A phenylalanine on a surface loop, with arginines and glutamates nearby, was the most distinctive residue of this site on the OmpA-like peptidoglycan-associated protein of Streptomyces. The binder was an antibody Fv, numbered sequentially along each chain. All structures and effects on binding described here were computed, not measured in a laboratory.

Target: MTHELQAEVLFSRDSARLGGSARSRIASIAREIEQRAATRVRVAGFTDDLGSSTHGDVLSKQRADAVRDVLASELRPTAITVESRGFGERHPVASNATEAGRMKNRRVEISFT

Starting design: VH: QVQLVQSGAEVKKPGASVKVSCKGSGYDFIYSIMHWVRQAPGQRLEWIGEIRPWTRKTKYNQKFKGRVTLTVDISASTAYMELSSLRSEDTAVYYCARDDGDGELDIWGQGTLVTVSS VL: DVVMTQSPLSLPVTPGEPASISCRSSQSLLFSPDVNLLNWYLQKPGQSPQLLIYGASYRASGVPDRFSGSGSGTDFTLKISRVEAEDVGVYYCMQSDERPYTFGQGTKVEIK

Co-folded model of the target and the binder:
């Protein structure tokens, strides 16, 4: 199961700081993870291709870690593993030539099994 | 241009240690993970370990744990790999490689031949 | 450790013909639906390895479009649509899902 969350829904521009509504949405996903008896959770962060590749690498990792930390706080730690990684602008799901595509690329993915 | 330049070839006797340097340029050294990989003659590539310069945290292939030490000098943009208690089977080319993501080794050094012979 | 198995180990090719290299991992390399933690490298004679493909299917910067990667989970393929003389060397798949990172045996591509 995978949830794809747009960065502008979760974070302020150029930030890894989660807002209250973002935290509530992540908490809801945590309840689903427990309901499905998942044992493995993976959080992947991505950016678009604007700005430097180094900035994207740092920001995507910080964003994935922020989401991971909320999931970990909402889950029972001994039963479920949660791993986060940042991929920067790599692995685009849409064209970076348009703003619509860049919005799709600016995302966090939460996968669980 | 982004590049990694390694120190020159070494010839060592069994039981000695070797320290290979890897100088990075053209990128922000502190924000990229540095990996070390070796290749014995005619063999596949073998991952040795990694170091995160911003925390200096390391992870090692358990095969080498206890014999390998990875360090960095951030002000010199240089990574080091030290391998101790050398054996003849440690004869290999040793590479440093940059990782800007999680596991994508996009830039490699030229390699450093270490020969261990009695 | 995750075991990476390549086939064939030797691949003599005629210039201008296609080539295909298989890589299988002992466990799934999916980190997320969009991300396989599988990379391909080429080591030309006397040179360092160079990244060709990341994430199973994405060409690294400067890699010609005759190179393509495919596959997901445990089974992956590197294809060269038309082999050129400069494509000779040893091709390695590598997984970055678990430490230690591990490489396949290598596939030596050479002109016959």
């Amino acid at each position: 199961m995978t949830h794809e969350l747009q960065a502008e829904v979760l974070f302020s521009r150029d930030s890894a700081r989660l807002g209250g509504s973002a935290r509530s949405r992540i908490a809801s996903i945590a309840r689903e993870i427990e309901q499905r008896a998942a044992t493995r959770v993976r959080v992947a962060g991505f950016t678009d291709d604007l700005g430097s590749s180094t900035h994207g690498d740092v920001l995507s990792k910080q964003r994935a870690d922020a989401v991971r930390d909320v999931l970990a706080s909402e889950l029972r730690p001994t039963a479920i593993t949660v791993e986060s990684r940042g991929f920067g602008e790599r692995h685009p799901v849409a064209s970076n030539a348009t703003e619509a595509g860049r919005m799709k690329n600016r995302r966090v993915e939460i996968s669980f099994t | 241009q982004v590049q990694l330049v390694q120190s020159g070839a070494e010839v060592k006797k069994p039981g000695a240690s070797v320290k290979v340097s890897c100088k990075g340029s053209g990128y922000d050294f502190i924000y990229s993970i540095m990996h070390w990989v070796r290749q014995a003659p005619g063999q596949r590539l073998e991952w040795i370990g990694e170091i995160r310069p911003w925390t200096r945290k390391t992870k090692y292939n358990q095969k080498f744990k206890g014999r390998v030490t990875l360090t960095v000098d951030i002000s010199a943009s240089t990574a080091y790999m030290e391998l101790s208690s050398l054996r003849s089977e440690d004869t290999a080319v040793y590479y440093c490689a940059r990782d800007d993501g999680d596991g994508e080794l996009d830039i490699w050094g030229q390699g450093t031949l270490v020969t261990v012979s009695s | 450790d995750v075991v990476m198995t390549q086939s064939p180990l030797s691949l003599p090719v005629t210039p201008g013909e296609p080539a295909s290299i298989s890589c299988r991992s002992s466990q799934s390399l999916l980190f997320s639906p969009d991300v396989n933690l599988l990379n391909w490298y080429l080591q030309k004679p006397g040179q360092s390895p160079q990244l060709l493909i990341y994430g199973a299917s994405y060409r690294a910067s400067g890699v010609p479009d005759r190179f393509s990667g495919s596959g997901s989970g445990t089974d992956f393929t590197l294809k060269i649509s038309r082999v050129e003389a400069e494509d000779v060397g040893v091709y390695y798949c590598m997984q970055s899902d678990e430490r230690p990172y591990t490489f396949g045996q290598g596939t030596k591509v050479e002109i016959k």

The first trial put aspartate in place of VL Phe31, a CDR-L1 residue that lay against target Arg42, Val43, Ala44, Glu83, Ser84, Arg85 and Phe87. Predicted affinity decreased sharply, and phenylalanine stayed. The variant could not be placed reliably on the target. A small charged group was probably a poor replacement for a ring covering so much strand surface.

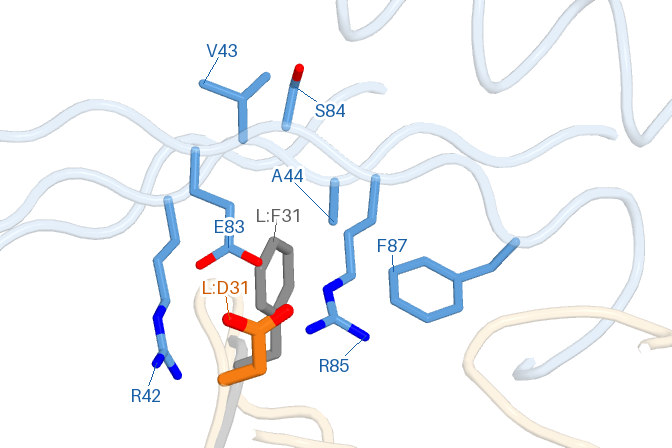
Aspartate (orange) in place of VL Phe31 (gray), overlaid on the earlier pose, with target residues including Arg42, Ala44 and Phe87 in blue. Only one of the repeated predictions is pictured each time, with dashes for its possible hydrogen bonds; the text counts only contacts that most of the models share.

Trial 2 placed glutamate at VH Gly101 in CDR-H3, where glycine only grazed target Gly86 and Arg90. Predicted affinity was essentially unchanged, so glycine remained. The glutamate rested against target Lys61, while VL Tyr54 lost contact with target His91.

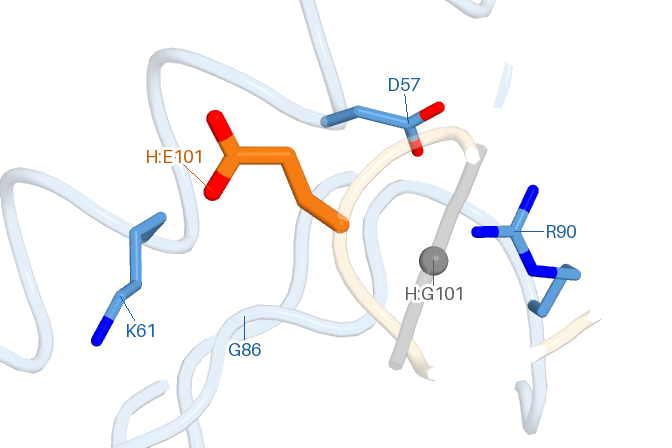
Glutamate in place of VH Gly101, with target Asp57, Lys61, Gly86 and Arg90.

In trial 3, arginine took the place of VH Asp100, a CDR-H3 residue close to the similarly charged Asp57 on a target helix. This substitution was predicted to boost binding and was carried forward. The arginine formed a salt bridge with Asp57 and leaned on both it and target Arg90. Turning repulsion into attraction apparently outweighed having two arginines close together.

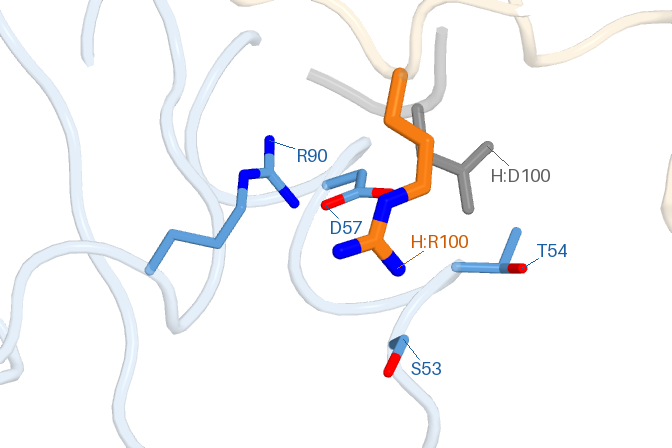
Arginine in place of VH Asp100, with target Ser53, Thr54, Asp57 and Arg90.

Trial 4 tested arginine in place of VH Gly101, which now brushed only target Gly86. The calculation had no real preference, and glycine was retained. The arginine made only glancing contact with target Asp57, Val58 and Gly86. With neither charge making a difference, this position seemed to contribute little.

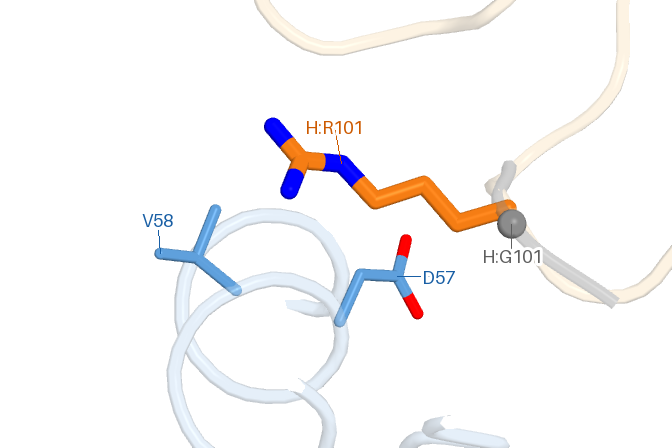
Arginine in place of VH Gly101, with target Asp57 and Val58.

VL Ser96 in CDR-L3, which made a backbone hydrogen bond with target Arg85, became glutamate in trial 5. The variant was disfavored by the calculation and set aside. The hydrogen bond survived, but VL Asp34 drew away from target Val93 and Glu109, and VL Tyr54 from target His91. The larger side chain may have disturbed how VL sat on the target.

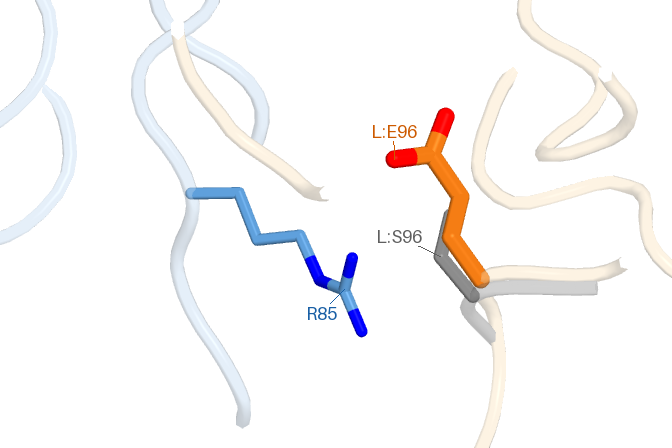
Glutamate in place of VL Ser96, with target Arg85.

Trial 6 put aspartate in place of VH Glu104, a CDR-H3 residue salt-bridged to target Arg90. By the score it was level with the best design so far, which kept its glutamate. The shorter acid scarcely reached Arg90, but a salt bridge appeared between VL Glu98 and target Arg40, perhaps offsetting the loss.

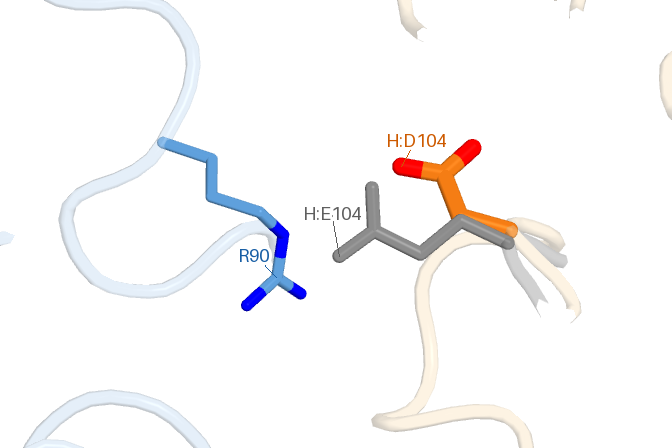
Aspartate in place of VH Glu104, with target Arg90.

Trial 7 introduced glycine in place of VH Asp102 in CDR-H3, which by then touched target Phe87 and paired with target Arg90. Predicted affinity increased greatly, making this the best design so far. The glycine made a backbone hydrogen bond with target Arg85. In VL, Phe31 and Asp34 gained backbone hydrogen bonds to target Ser111 and Glu109, respectively, and Pro33 met that same glutamate. Removing the side chain probably let the loops settle more closely, a fit worth more than the lost salt bridge.

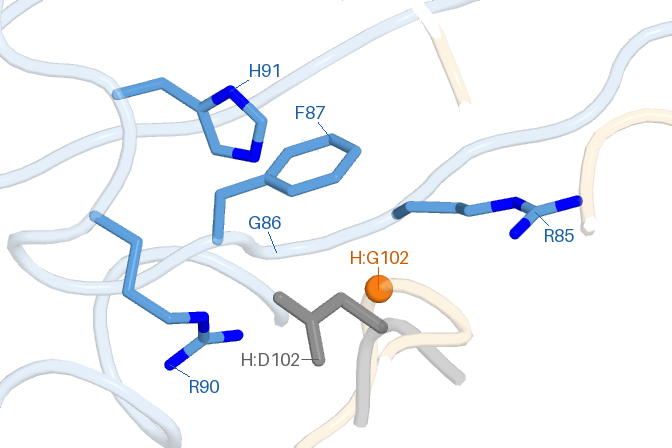
Glycine in place of VH Asp102, with target Arg85, Gly86, Phe87, Arg90 and His91.

In trial 8, arginine replaced VL Asp97 of CDR-L3, which had salt bridges to target Arg40 and Arg42 and backbone hydrogen bonds to target Arg40 and Arg85. The substitution was predicted to diminish binding and was dropped. The arginine kept the bond to Arg85 and paired with target Glu83, but it brought positive charge beside Arg40 and Arg42. That repulsion likely cost more than the new pairing returned.

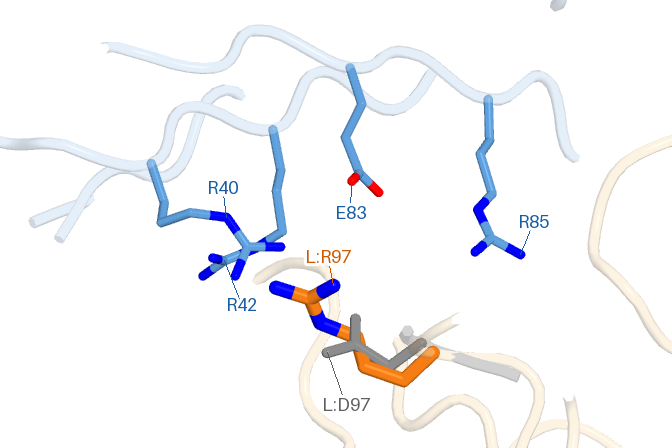
Arginine in place of VL Asp97, with target Arg40, Arg42, Glu83 and Arg85.

Trial 9 put alanine in place of VL Leu37, a CDR-L1 residue resting on target Phe87. The variant was superior by the score and was adopted. Alanine had no lasting contact with the target, and VL Phe31 no longer touched target Val43, so the contacts did not explain the gain.

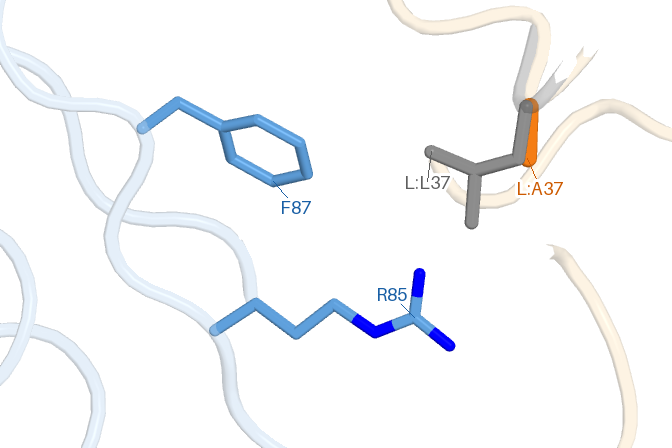
Alanine in place of VL Leu37, with target Arg85 and Phe87.

VH Arg100, still salt-bridged to target Asp57 and lying against target Arg90, became glutamine in trial 10. Predicted affinity decreased, so arginine stayed. Glutamine offered Asp57 a hydrogen bond but lost the charge pairing and the packing. Since arginine had also outperformed aspartate, this position appeared to reward a long, positive side chain.

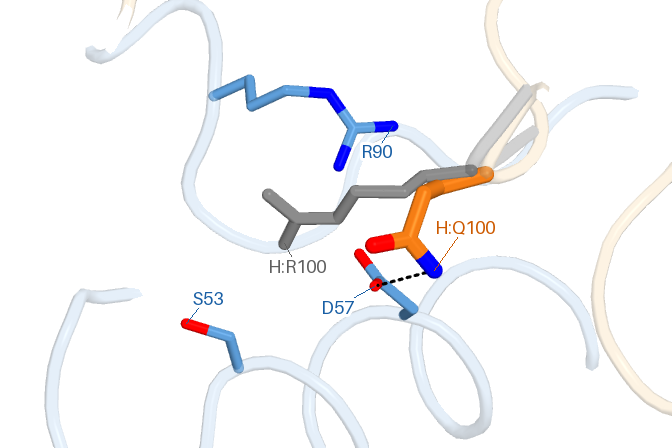
Glutamine in place of VH Arg100, with target Ser53, Asp57 and Arg90.

Trial 11 combined isoleucine in place of VH Glu104 with glutamine in place of VL Phe31. The glutamate had paired with target Arg90 and hydrogen-bonded to target His91, while the ring had covered target Arg42, Ala44, Glu83, Arg85 and Phe87. The calculation strongly disfavored the pair, and neither was kept. No dependable binding arrangement emerged. Loss of the ring was a plausible cause, given the first trial, but the isoleucine's share could not be separated.

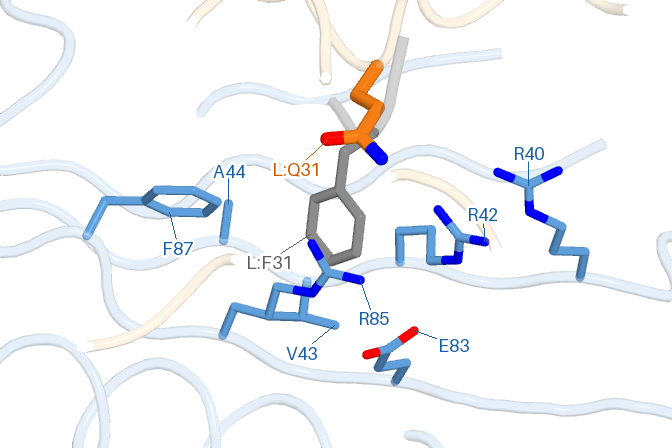
Glutamine in place of VL Phe31, overlaid on the earlier pose, with target residues including Arg42, Ala44, Arg85 and Phe87.

Trial 12 combined lysine in place of VH Trp54 with asparagine in place of VL Asp34. The tryptophan, in CDR-H2, had no consistent target partner. The aspartate, in CDR-L1, touched target Val93 and Glu109 and made a backbone hydrogen bond with the latter, but its charge lay near both Glu109 and target Glu4. Together the substitutions were predicted to boost binding, and both were carried forward.

Asparagine preserved the packing and backbone bond and added hydrogen bonds to both glutamates, whereas the lysine found no steady partner. VH Asp28 and Tyr31 also gained contact with target Thr54. Relief of repulsion among the acids was a likely explanation, although neither substitution was tested alone.

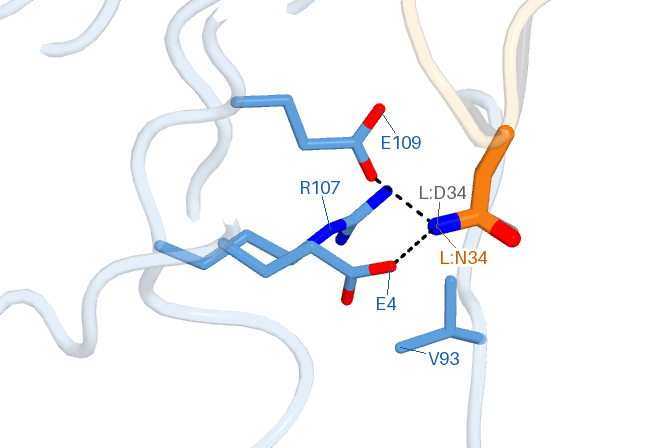
Asparagine in place of VL Asp34, with target Glu4, Val93, Arg107 and Glu109.

Trial 13 put histidine in place of VL Pro33, which sat against target Thr2, Glu4 and Glu109. Predicted affinity hardly moved, and proline remained. Histidine kept the Thr2 contact and made a backbone hydrogen bond with target Ser111, while VH Asp28 and Tyr31 let go of target Thr54. Gains and losses may have cancelled.

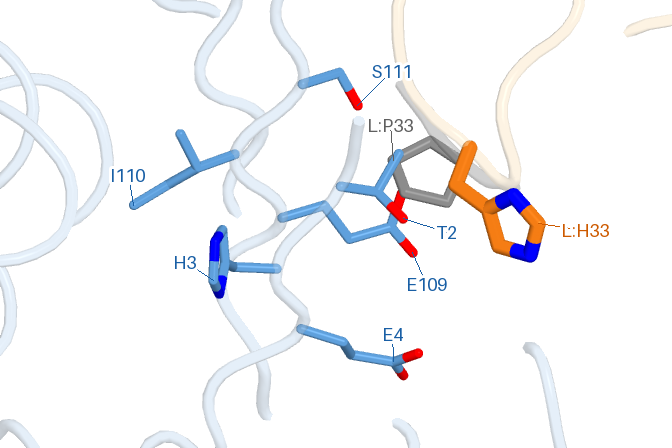
Histidine in place of VL Pro33, with target residues including Thr2, Glu4, Glu109 and Ser111.

Trial 14 put leucine in place of VH Tyr31, which touched target Thr54 and Val58 from CDR-H1, and glutamate in place of VH Gly102, which had a backbone hydrogen bond with target Arg85. The variant was far inferior by the score and was discarded. Leucine touched only Thr54, while glutamate lay against Arg85 and target Phe87 and formed a salt bridge with the arginine. VL Leu30 gained a backbone hydrogen bond to target Arg42, but VH Asp28 lost Thr54 and VH Arg100 lost its packing against target Asp57. As with aspartate earlier, a side chain at VH position 102 may have hindered a close fit, though the leucine could also have contributed.

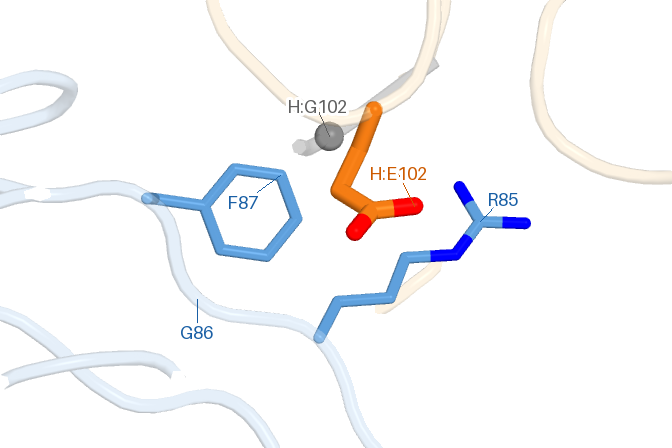
Glutamate in place of VH Gly102, with target Arg85, Gly86 and Phe87.

The best design overall came from trial 12 and carried VH Lys54, Arg100 and Gly102 with VL Asn34 and Ala37. Its predicted affinity was far above that of the starting design, and its interface was modelled with confidence.

Final design: VH: QVQLVQSGAEVKKPGASVKVSCKGSGYDFIYSIMHWVRQAPGQRLEWIGEIRPKTRKTKYNQKFKGRVTLTVDISASTAYMELSSLRSEDTAVYYCARDRGGGELDIWGQGTLVTVSS VL: DVVMTQSPLSLPVTPGEPASISCRSSQSLLFSPNVNALNWYLQKPGQSPQLLIYGASYRASGVPDRFSGSGSGTDFTLKISRVEAEDVGVYYCMQSDERPYTFGQGTKVEIK

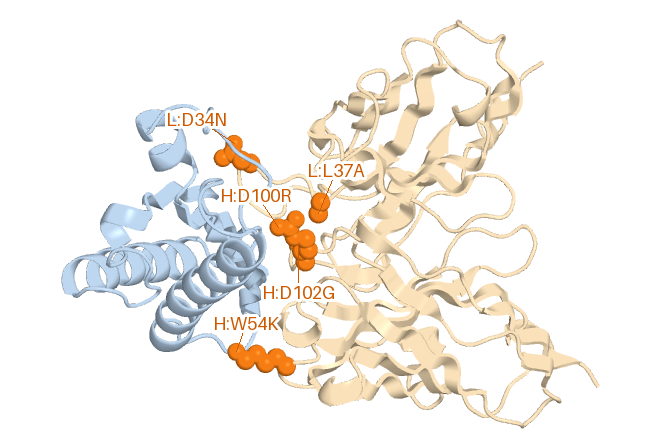
The final complex, with the target pale blue, the binder pale orange and side chains that differ from the start as orange spheres.

Taken together, the predictions favored an aromatic ring at VL position 31, spread over the target's strands and Phe87. In CDR-H3 they favored arginine at VH 100 facing target Asp57 and glycine at VH 102 beside target Arg85, with either acid acceptable at VH 104 near target Arg90. In VL they preferred aspartate at 97 near target Arg40 and Arg42, and the smaller of the residues tried at 37 and 96. A neutral amide at VL 34, near target Glu4 and Glu109, was favored in company with lysine at VH 54. VH 101 and VL 33 tolerated the alternatives tried.

The calculations argued against trading the VL 31 ring for a polar group, setting a like charge against target Asp57 or the Arg40 and Arg42 pair, and placing an acid at VH 102, even one that formed a salt bridge.